# Tuning a nanobody against 8-oxo-dGTP diphosphatase

The target is 8-oxo-dGTP diphosphatase from Alphaproteobacteria: MKLNIAIGILRKKNSFLITSRPYPKNYHGYWEFPGGKVEKSEFLIEALYREIYEELSLRINLNKVIYFYSYKIKRGKIFYNLNFFLCFDWIGKIKPMEGQKFVWIKKKNFKNYKILKSNSRIILKLISFPHCH

The starting nanobody, numbered sequentially along its chain: EVQLVESGGGVVQPGGSLRLSCVASRISVSSRIMAWYRQTPGNQRDWLATIFSSGRTEYADSVKGRFTVSRDNAKNTVYLQMNSLRPEDTALYYCRDELGDYWGQGTLVTVSS

Folding the sequences together gives this model.
């Protein structure tokens, strides 16, 4: 079984948005980039647009996203394809819709948070590159 | 070049209805993420409604239940049906292709007694 995941790395100046996993979800208290599963009959970019609104009440400007990186992980018999988009512009103000906390953090401060292991590879990629110009 | 042309704005009394149209050229609205926004002077554009390529729709809380987005693929047109209009709905209304960053020129809606 193969699942595609659309994940938004929202950037504001030198900071990135991470959100917490609220109790009672697995790994509550851990942090991740917002995103979710691509649904049937849905393009990857549509899933990104929808998920960021559902989680944060934001409408991202899709023409200013960059398809930044992707990688696959396997859990049991399920293959997850994680697709990461850098997002630089949006309309609205953050309103967490699922009980999550959120924080804007700089690259050097990721180590201060318990990040989901599935997100660790993208953090290394972010740290090793200059700001998206 | 892509063009989006809004029409159907005008003056209406509170509680009234209007239907806005957005005619697209050089894109197919059926394959895009089409949205409606509005703007008052001195403020950011507010998102109102989106129709996805699948036909799924989503609405801002402020208009849910009063506004309906739809499309006619044969006419390459997106609609915004606005019911139970209020004075705070007075604004310049824009159609947008979310994928291509194309905006229309806007159509003015004035809700006043």
């Amino acid at each position: 079984m193969k699942l595609n995941i659309a994940i938004g790395i929202l950037r504001k100046k030198n900071s990135f948005l991470i959100t917490s996993r609220p109790y009672p979800k697995n790994y509550h208290g851990y942090w991740e980039f917002p995103g979710g599963k691509v649904e049937k009959s849905e393009f990857l970019i549509e899933a990104l647009y929808r998920e960021i609104y559902e989680e944060l009440s934001l409408r991202i400007n899709l023409n200013k996203v960059i398809y930044f990186y992707s990688y696959k992980i396997k859990r049991g018999k399920i293959f997850y394809n994680l697709n990461f988009f850098l997002c630089f512009d949006w309309i609205g103000k953050i309103k967490p819709m699922e009980g999550q906390k959120f924080v804007w953090i700089k690259k050097k401060n990721f180590k201060n948070y318990k990040i989901l292991k599935s997100n660790s590879r993208i953090i290394l990629k972010l740290i090793s590159f200059p700001h998206c110009h | 070049e892509v063009q989006l042309v809004e029409s159907g704005g005008g003056v209406v009394q509170p509680g009234g209805s209007l239907r806005l149209s957005c005619v697209a050229s050089r894109i197919s609205v059926s394959s895009r993420i089409m949205a409606w926004y509005r703007q008052t002077p001195g403020n950011q554009r507010d998102w109102l409604a989106t129709i996805f390529s699948s036909g799924r729709t989503e609405y801002a809380d402020s208009v849910k239940g009063r506004f309906t987005v739809s499309r006619d693929n044969a006419k390459n047109t997106v609609y915004l049906q606005m019911n139970s209009l209020r004075p705070e709905d007075t604004a310049l209304y824009y159609c947008r292709d979310e994928l291509g960053d194309y905006w229309g020129q806007g159509t003015l809606v004035t809700v006043s007694s």

All structures and outcomes here come from computational prediction, and none has been measured.

## CDR1 and CDR2 along the target helix

Step 1 is S53->K. In the binder's CDR2, S53 hydrogen-bonds to target E46 through both backbone and side chain. The variant is predicted to be a far weaker binder than the running best, which remains the starting design. No reliable pose emerges. Lysine could in principle pair with glutamate, but its long, flexible side chain may fit poorly at such close range.

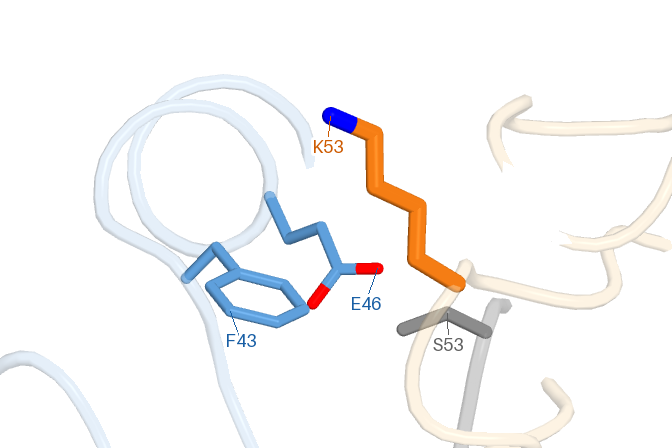
S53->K beside target F43 and E46, with the old side chain gray, the new one orange and target residues blue. The close-ups each come from a single predicted structure, whose polar contacts are dashed; the discussion ignores those that don't recur across predictions.

Step 2 makes I33->L in CDR1, where isoleucine rests against target E46 and Y49. The resulting binder is modelled as much looser than the running best and has no dependable placement. Leucine keeps the size and hydrophobicity but moves the branch point, which suggests that this site is sensitive to shape.

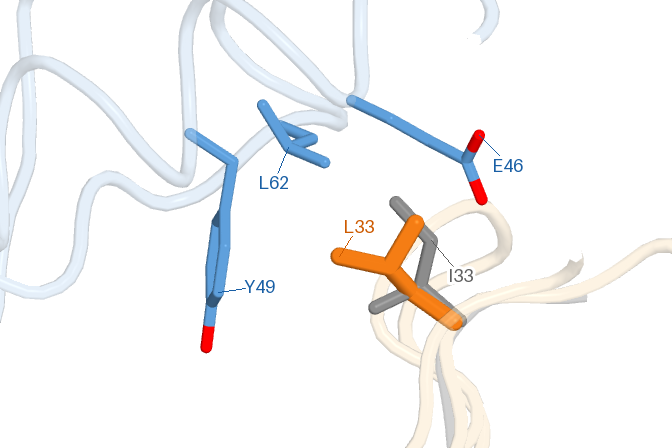
I33->L with target E46, Y49 and L62.

Step 3 is R56->N. In CDR2, R56 forms salt bridges with target E39 and E54 while lying against the like-charged R50. The mutation pushes predicted binding downward. N56 only grazes target S41, and binder F52 loses its contact with target R50. A short, neutral amide probably lacks the reach and charge to engage the acidic residues.

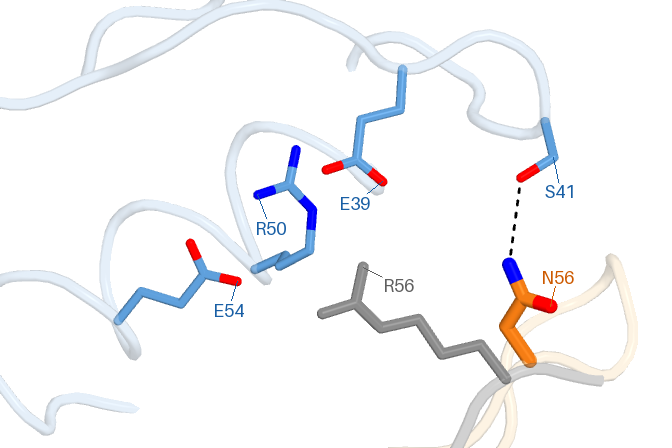
R56->N with target E39, S41, R50 and E54.

Step 4, S53->G, removes the hydroxyl that bonds to target E46. This variant is expected to bind far more weakly than the running best, and its position on the target is uncertain. Glycine offers no side chain for contact and may also loosen the loop that presents the backbone hydrogen bond.

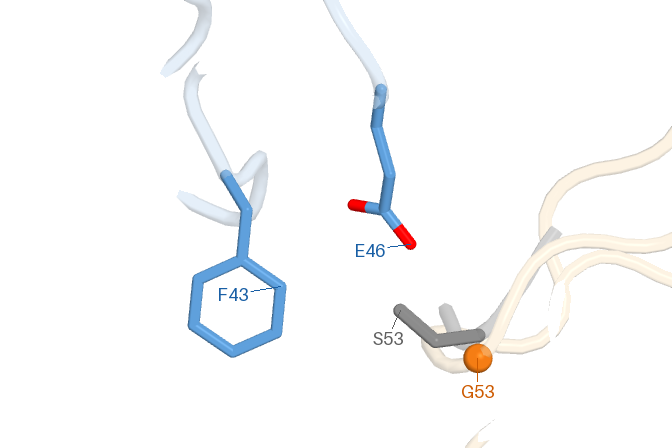
S53->G with target F43 and E46.

Step 5 evaluates S53->H, replacing the same serine, bonded to target E46, with an aromatic ring. The result is a tighter predicted binder than the running best. H53 keeps both kinds of hydrogen bond and also lies against target F43 and E46. That added packing plausibly outweighs the loss of a hydrogen bond between binder R96 and target N61. The mutation is carried forward.

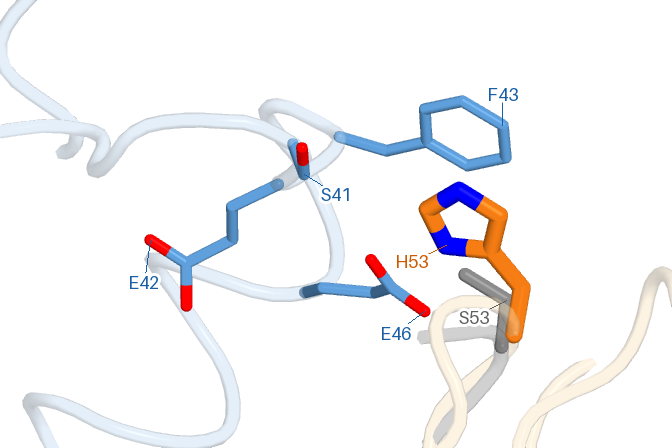
S53->H with target S41, E42, F43 and E46.

## Around target Y49, I45 and L62

Step 6 is E98->K. In CDR3, E98 leans on target Y49 and hydrogen-bonds to it. The charge reversal sends computed binding sharply downward from the running best, leaving no trustworthy pose. A carboxylate can accept a hydrogen bond from the tyrosine hydroxyl and lysine cannot, which may account for the drop.

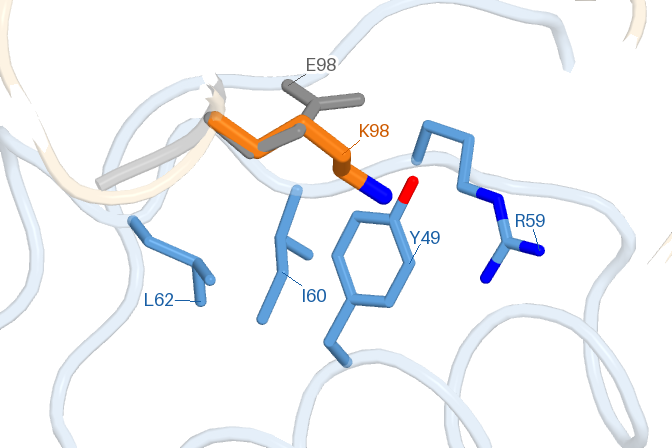
E98->K, overlaid on the earlier pose, with target Y49, R59, I60 and L62.

Step 7, I33->A, trims the side chain that meets target E46 and Y49. The alanine variant is a far weaker predicted binder than the running best and cannot be placed with confidence. A methyl group is probably too small to cover the surface that isoleucine does.

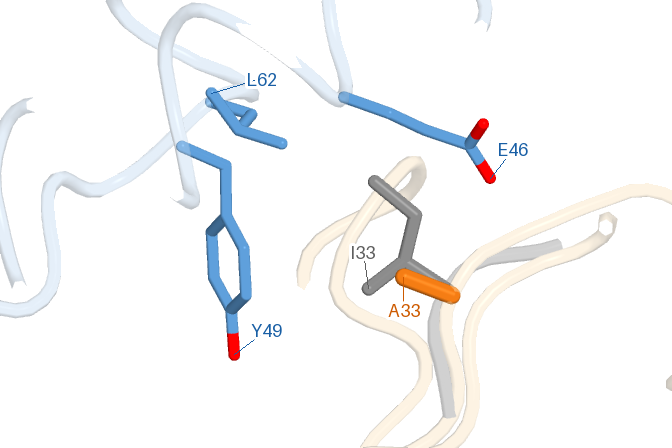
I33->A, overlaid on the earlier pose, with target E46, Y49 and L62.

Step 8 tests L99->Q in CDR3, where leucine sits against target I45 and L62. The resulting binder is modelled as looser than the running best. Q99 still touches I45 but loses L62, and a new salt bridge from binder R56 to target E42 does not make up the difference. A polar amide is likely a poorer partner for these aliphatic side chains.

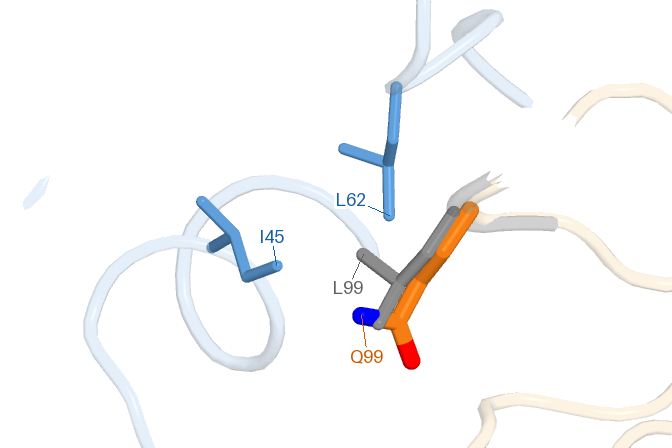
L99->Q with target I45 and L62.

Step 9 is I33->R, again at the contact with target E46 and Y49. Predicted binding falls far below the running best, and no convincing complex forms. Any attraction to E46 apparently fails to pay for fitting a long, charged group here. With leucine and alanine also faring badly, the site seems to prefer isoleucine's particular shape.

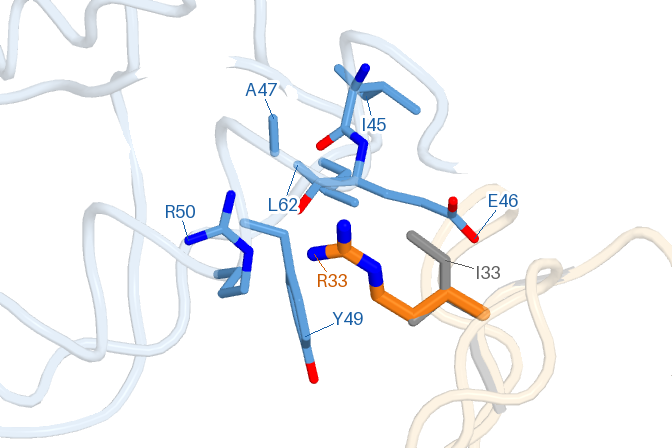
I33->R, overlaid on the earlier pose, with target residues including E46, Y49 and R50.

Step 10 is F52->N. In CDR2, the ring of F52 lies against target E46 and Y49. The variant is computed to be a much weaker binder than the running best, with no reliable pose. Asparagine presumably cannot replace the broad nonpolar face that phenylalanine offers the helix.

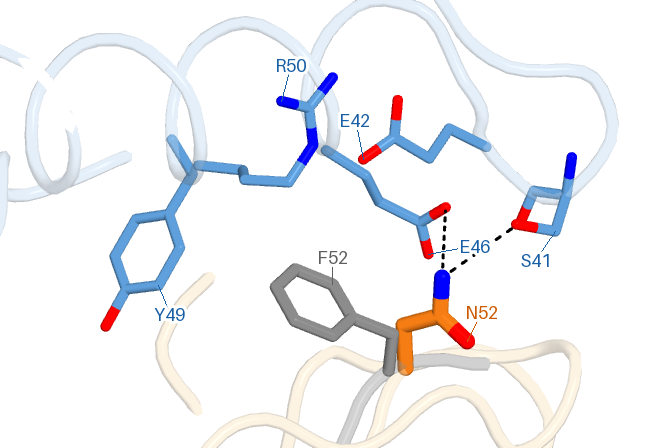
F52->N with target residues including E46, Y49 and R50.

Step 11 examines L99->F, enlarging the residue that contacts target I45 and L62. The resulting binder is predicted to be far looser than the running best, and its placement is unresolved. Hydrophobicity alone seems insufficient, since a rigid ring may not fit where a branched chain does.

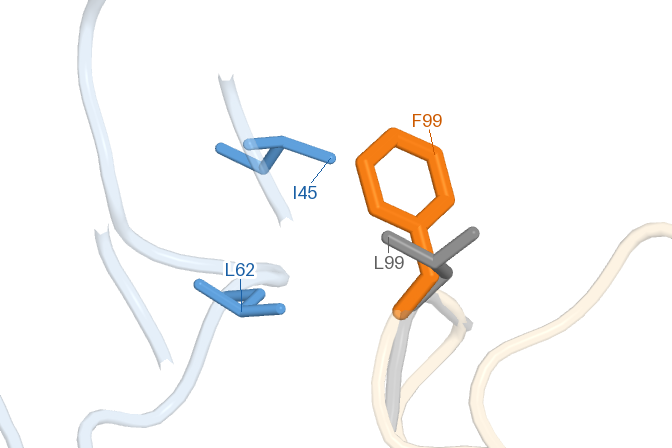
L99->F, overlaid on the earlier pose, with target I45 and L62.

Step 12, L99->R, puts a charge in place of the same leucine beside target I45 and L62. It drives expected binding steeply downward, and no credible pose is found. Arginine combines polarity with bulk, each of which the glutamine and phenylalanine variants suggest is unwelcome. The running best still carries only S53->H.

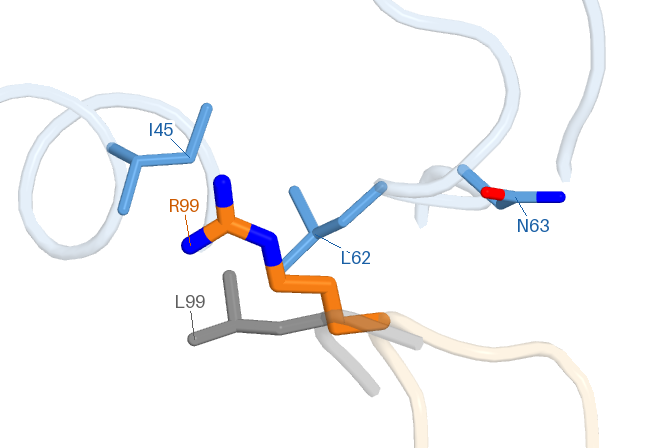
L99->R with target I45, L62 and N63.

## CDR2 beside target E42 and F43

Step 13 is H53->F. Binder H53 contacts target F43 and E46, with backbone and side-chain hydrogen bonds to the latter. The variant is a stronger predicted binder than the running best and takes its place. F53 retains the packing and the backbone bond but gives up the side-chain bond. Elsewhere, binder R56 trades its salt bridge with target E39 for one with E42, and binder L99 gains a backbone hydrogen bond to target N63. Aromatic packing appears to matter more at this position than a polar side chain, though the shifts elsewhere may contribute.

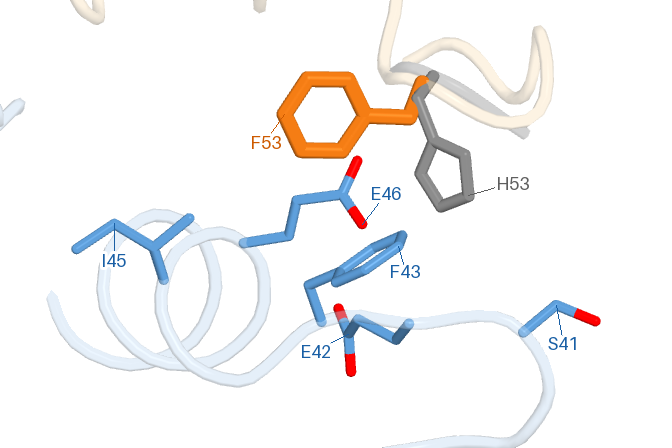
H53->F with target residues including E42, F43 and E46.

Step 14 evaluates R56->Q. Binder R56 now pairs with target E42 while staying near the positive R50. The resulting binder is modelled as far looser than the running best, without a dependable pose. As with asparagine, losing the attraction to the target's glutamates probably costs more than removing the repulsion saves.

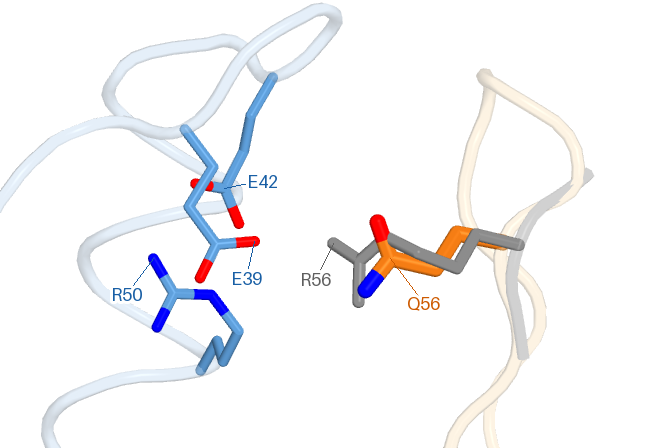
R56->Q, overlaid on the earlier pose, with target E39, E42 and R50.

## CDR3 and the target loop from N61 to N63

Step 15 is D101->P. Binder D101 hydrogen-bonds to target N61 and rests on N63. The mutation pushes predicted binding far below the running best. P101 still touches N63, but the bond to N61 is gone, as is the backbone bond from binder L99 to target N63. Proline removes the carboxylate and likely also distorts the loop.

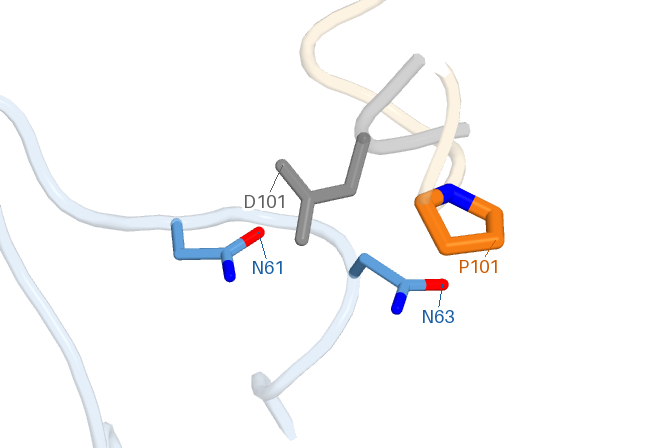
D101->P with target N61 and N63.

Step 16, G100->R, changes a binder residue that only brushes target N63. The variant is expected to be a far weaker binder than the running best, and its orientation is uncertain. That light contact explains little. Glycine may allow a backbone turn or a close approach that arginine prevents.

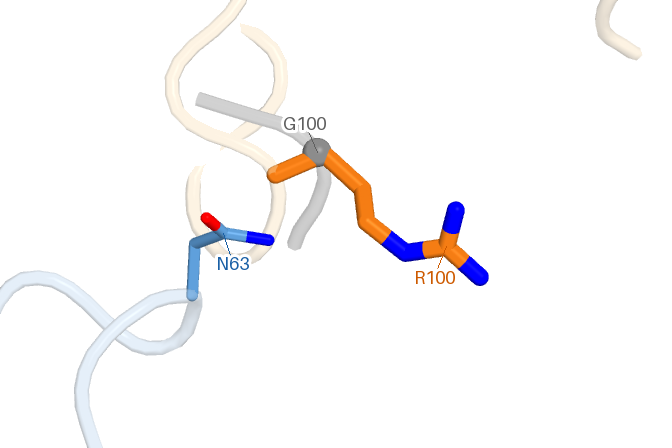
G100->R, overlaid on the earlier pose, with target N63.

Step 17 tries L99->R in the design carrying F53, where leucine contacts target L62 and makes a backbone hydrogen bond to N63. The resulting binder is computed to be much looser than the running best, again with no reliable pose. The change in CDR2 seems to do nothing to ease a large charge against this nonpolar patch.

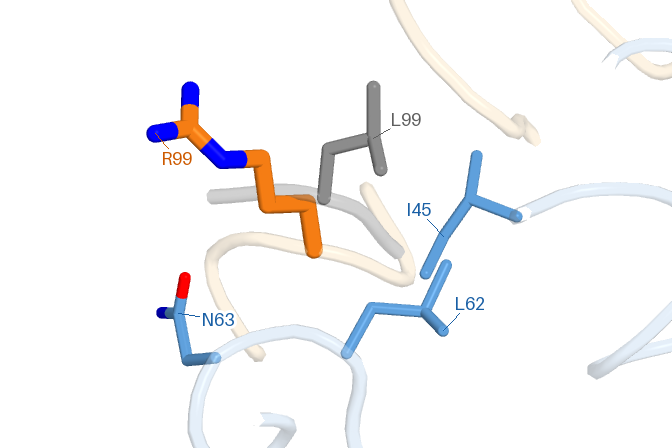
L99->R beside target I45, L62 and N63.

## CDR2 near target S41

Step 18 is S54->V. Binder S54 makes only glancing contact with target S41 and E46. The mutation sends predicted binding sharply downward, so the running best stands. V54 still skims S41 but no longer reaches E46. So small a change in contacts does not explain the drop, although a beta-branched side chain might disturb the CDR2 turn.

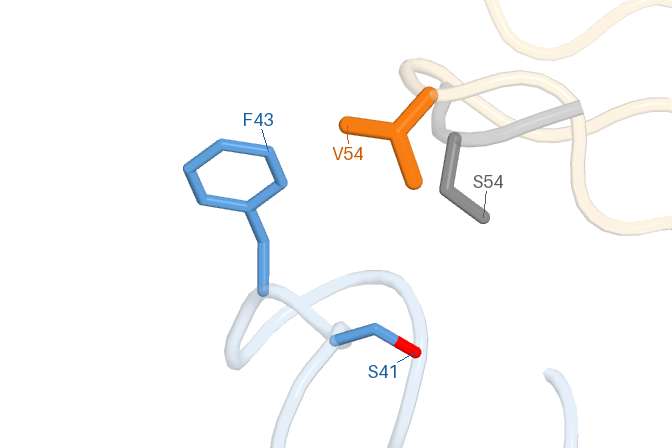
S54->V with target S41 and F43.

## The interface as a whole

The overall best design comes from step 13. It differs from the start only by S53->F, reached through histidine, and is predicted to bind far better, with a confidently modelled interface.

Its sequence is: EVQLVESGGGVVQPGGSLRLSCVASRISVSSRIMAWYRQTPGNQRDWLATIFFSGRTEYADSVKGRFTVSRDNAKNTVYLQMNSLRPEDTALYYCRDELGDYWGQGTLVTVSS

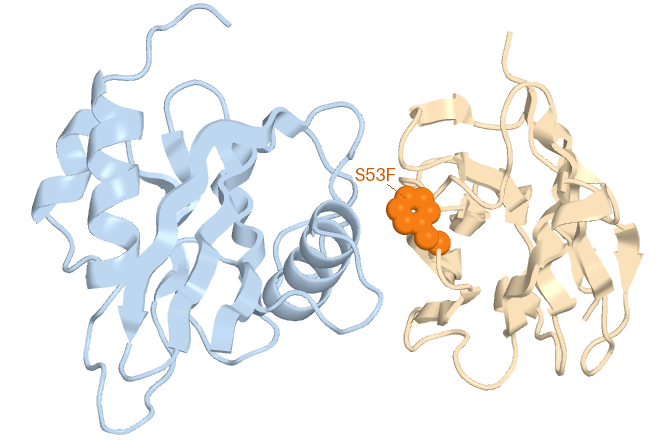
The whole final complex, with the target pale blue, the binder pale orange and the side chain changed by S53->F as orange spheres.

The predictions favor a binder that covers target F43, E46 and Y49 with well-fitted nonpolar side chains: isoleucine at binder position 33, phenylalanine at 52, and an aromatic ring at 53, where phenylalanine does best and the backbone hydrogen bond to E46 persists. They also favor leucine at binder position 99 against target L62.

Around this packing, the preferred polar partners are binder R56 for target E42, binder E98 for target Y49, and binder D101 for target N61. Other modelled contacts are untested by mutation: binder T50 with target Y49, binder W47 with target Y53 and R59, binder E58 with target R50 and R59, and binder Y37 and W103 with target I91.

On the binder, the predictions argue against reshaping I33 or L99, shrinking F52, placing lysine or glycine at 53, neutralizing R56, reversing the charge of E98, or putting proline at 101. They also favor keeping the small S54 and G100, even though these residues hardly meet the target.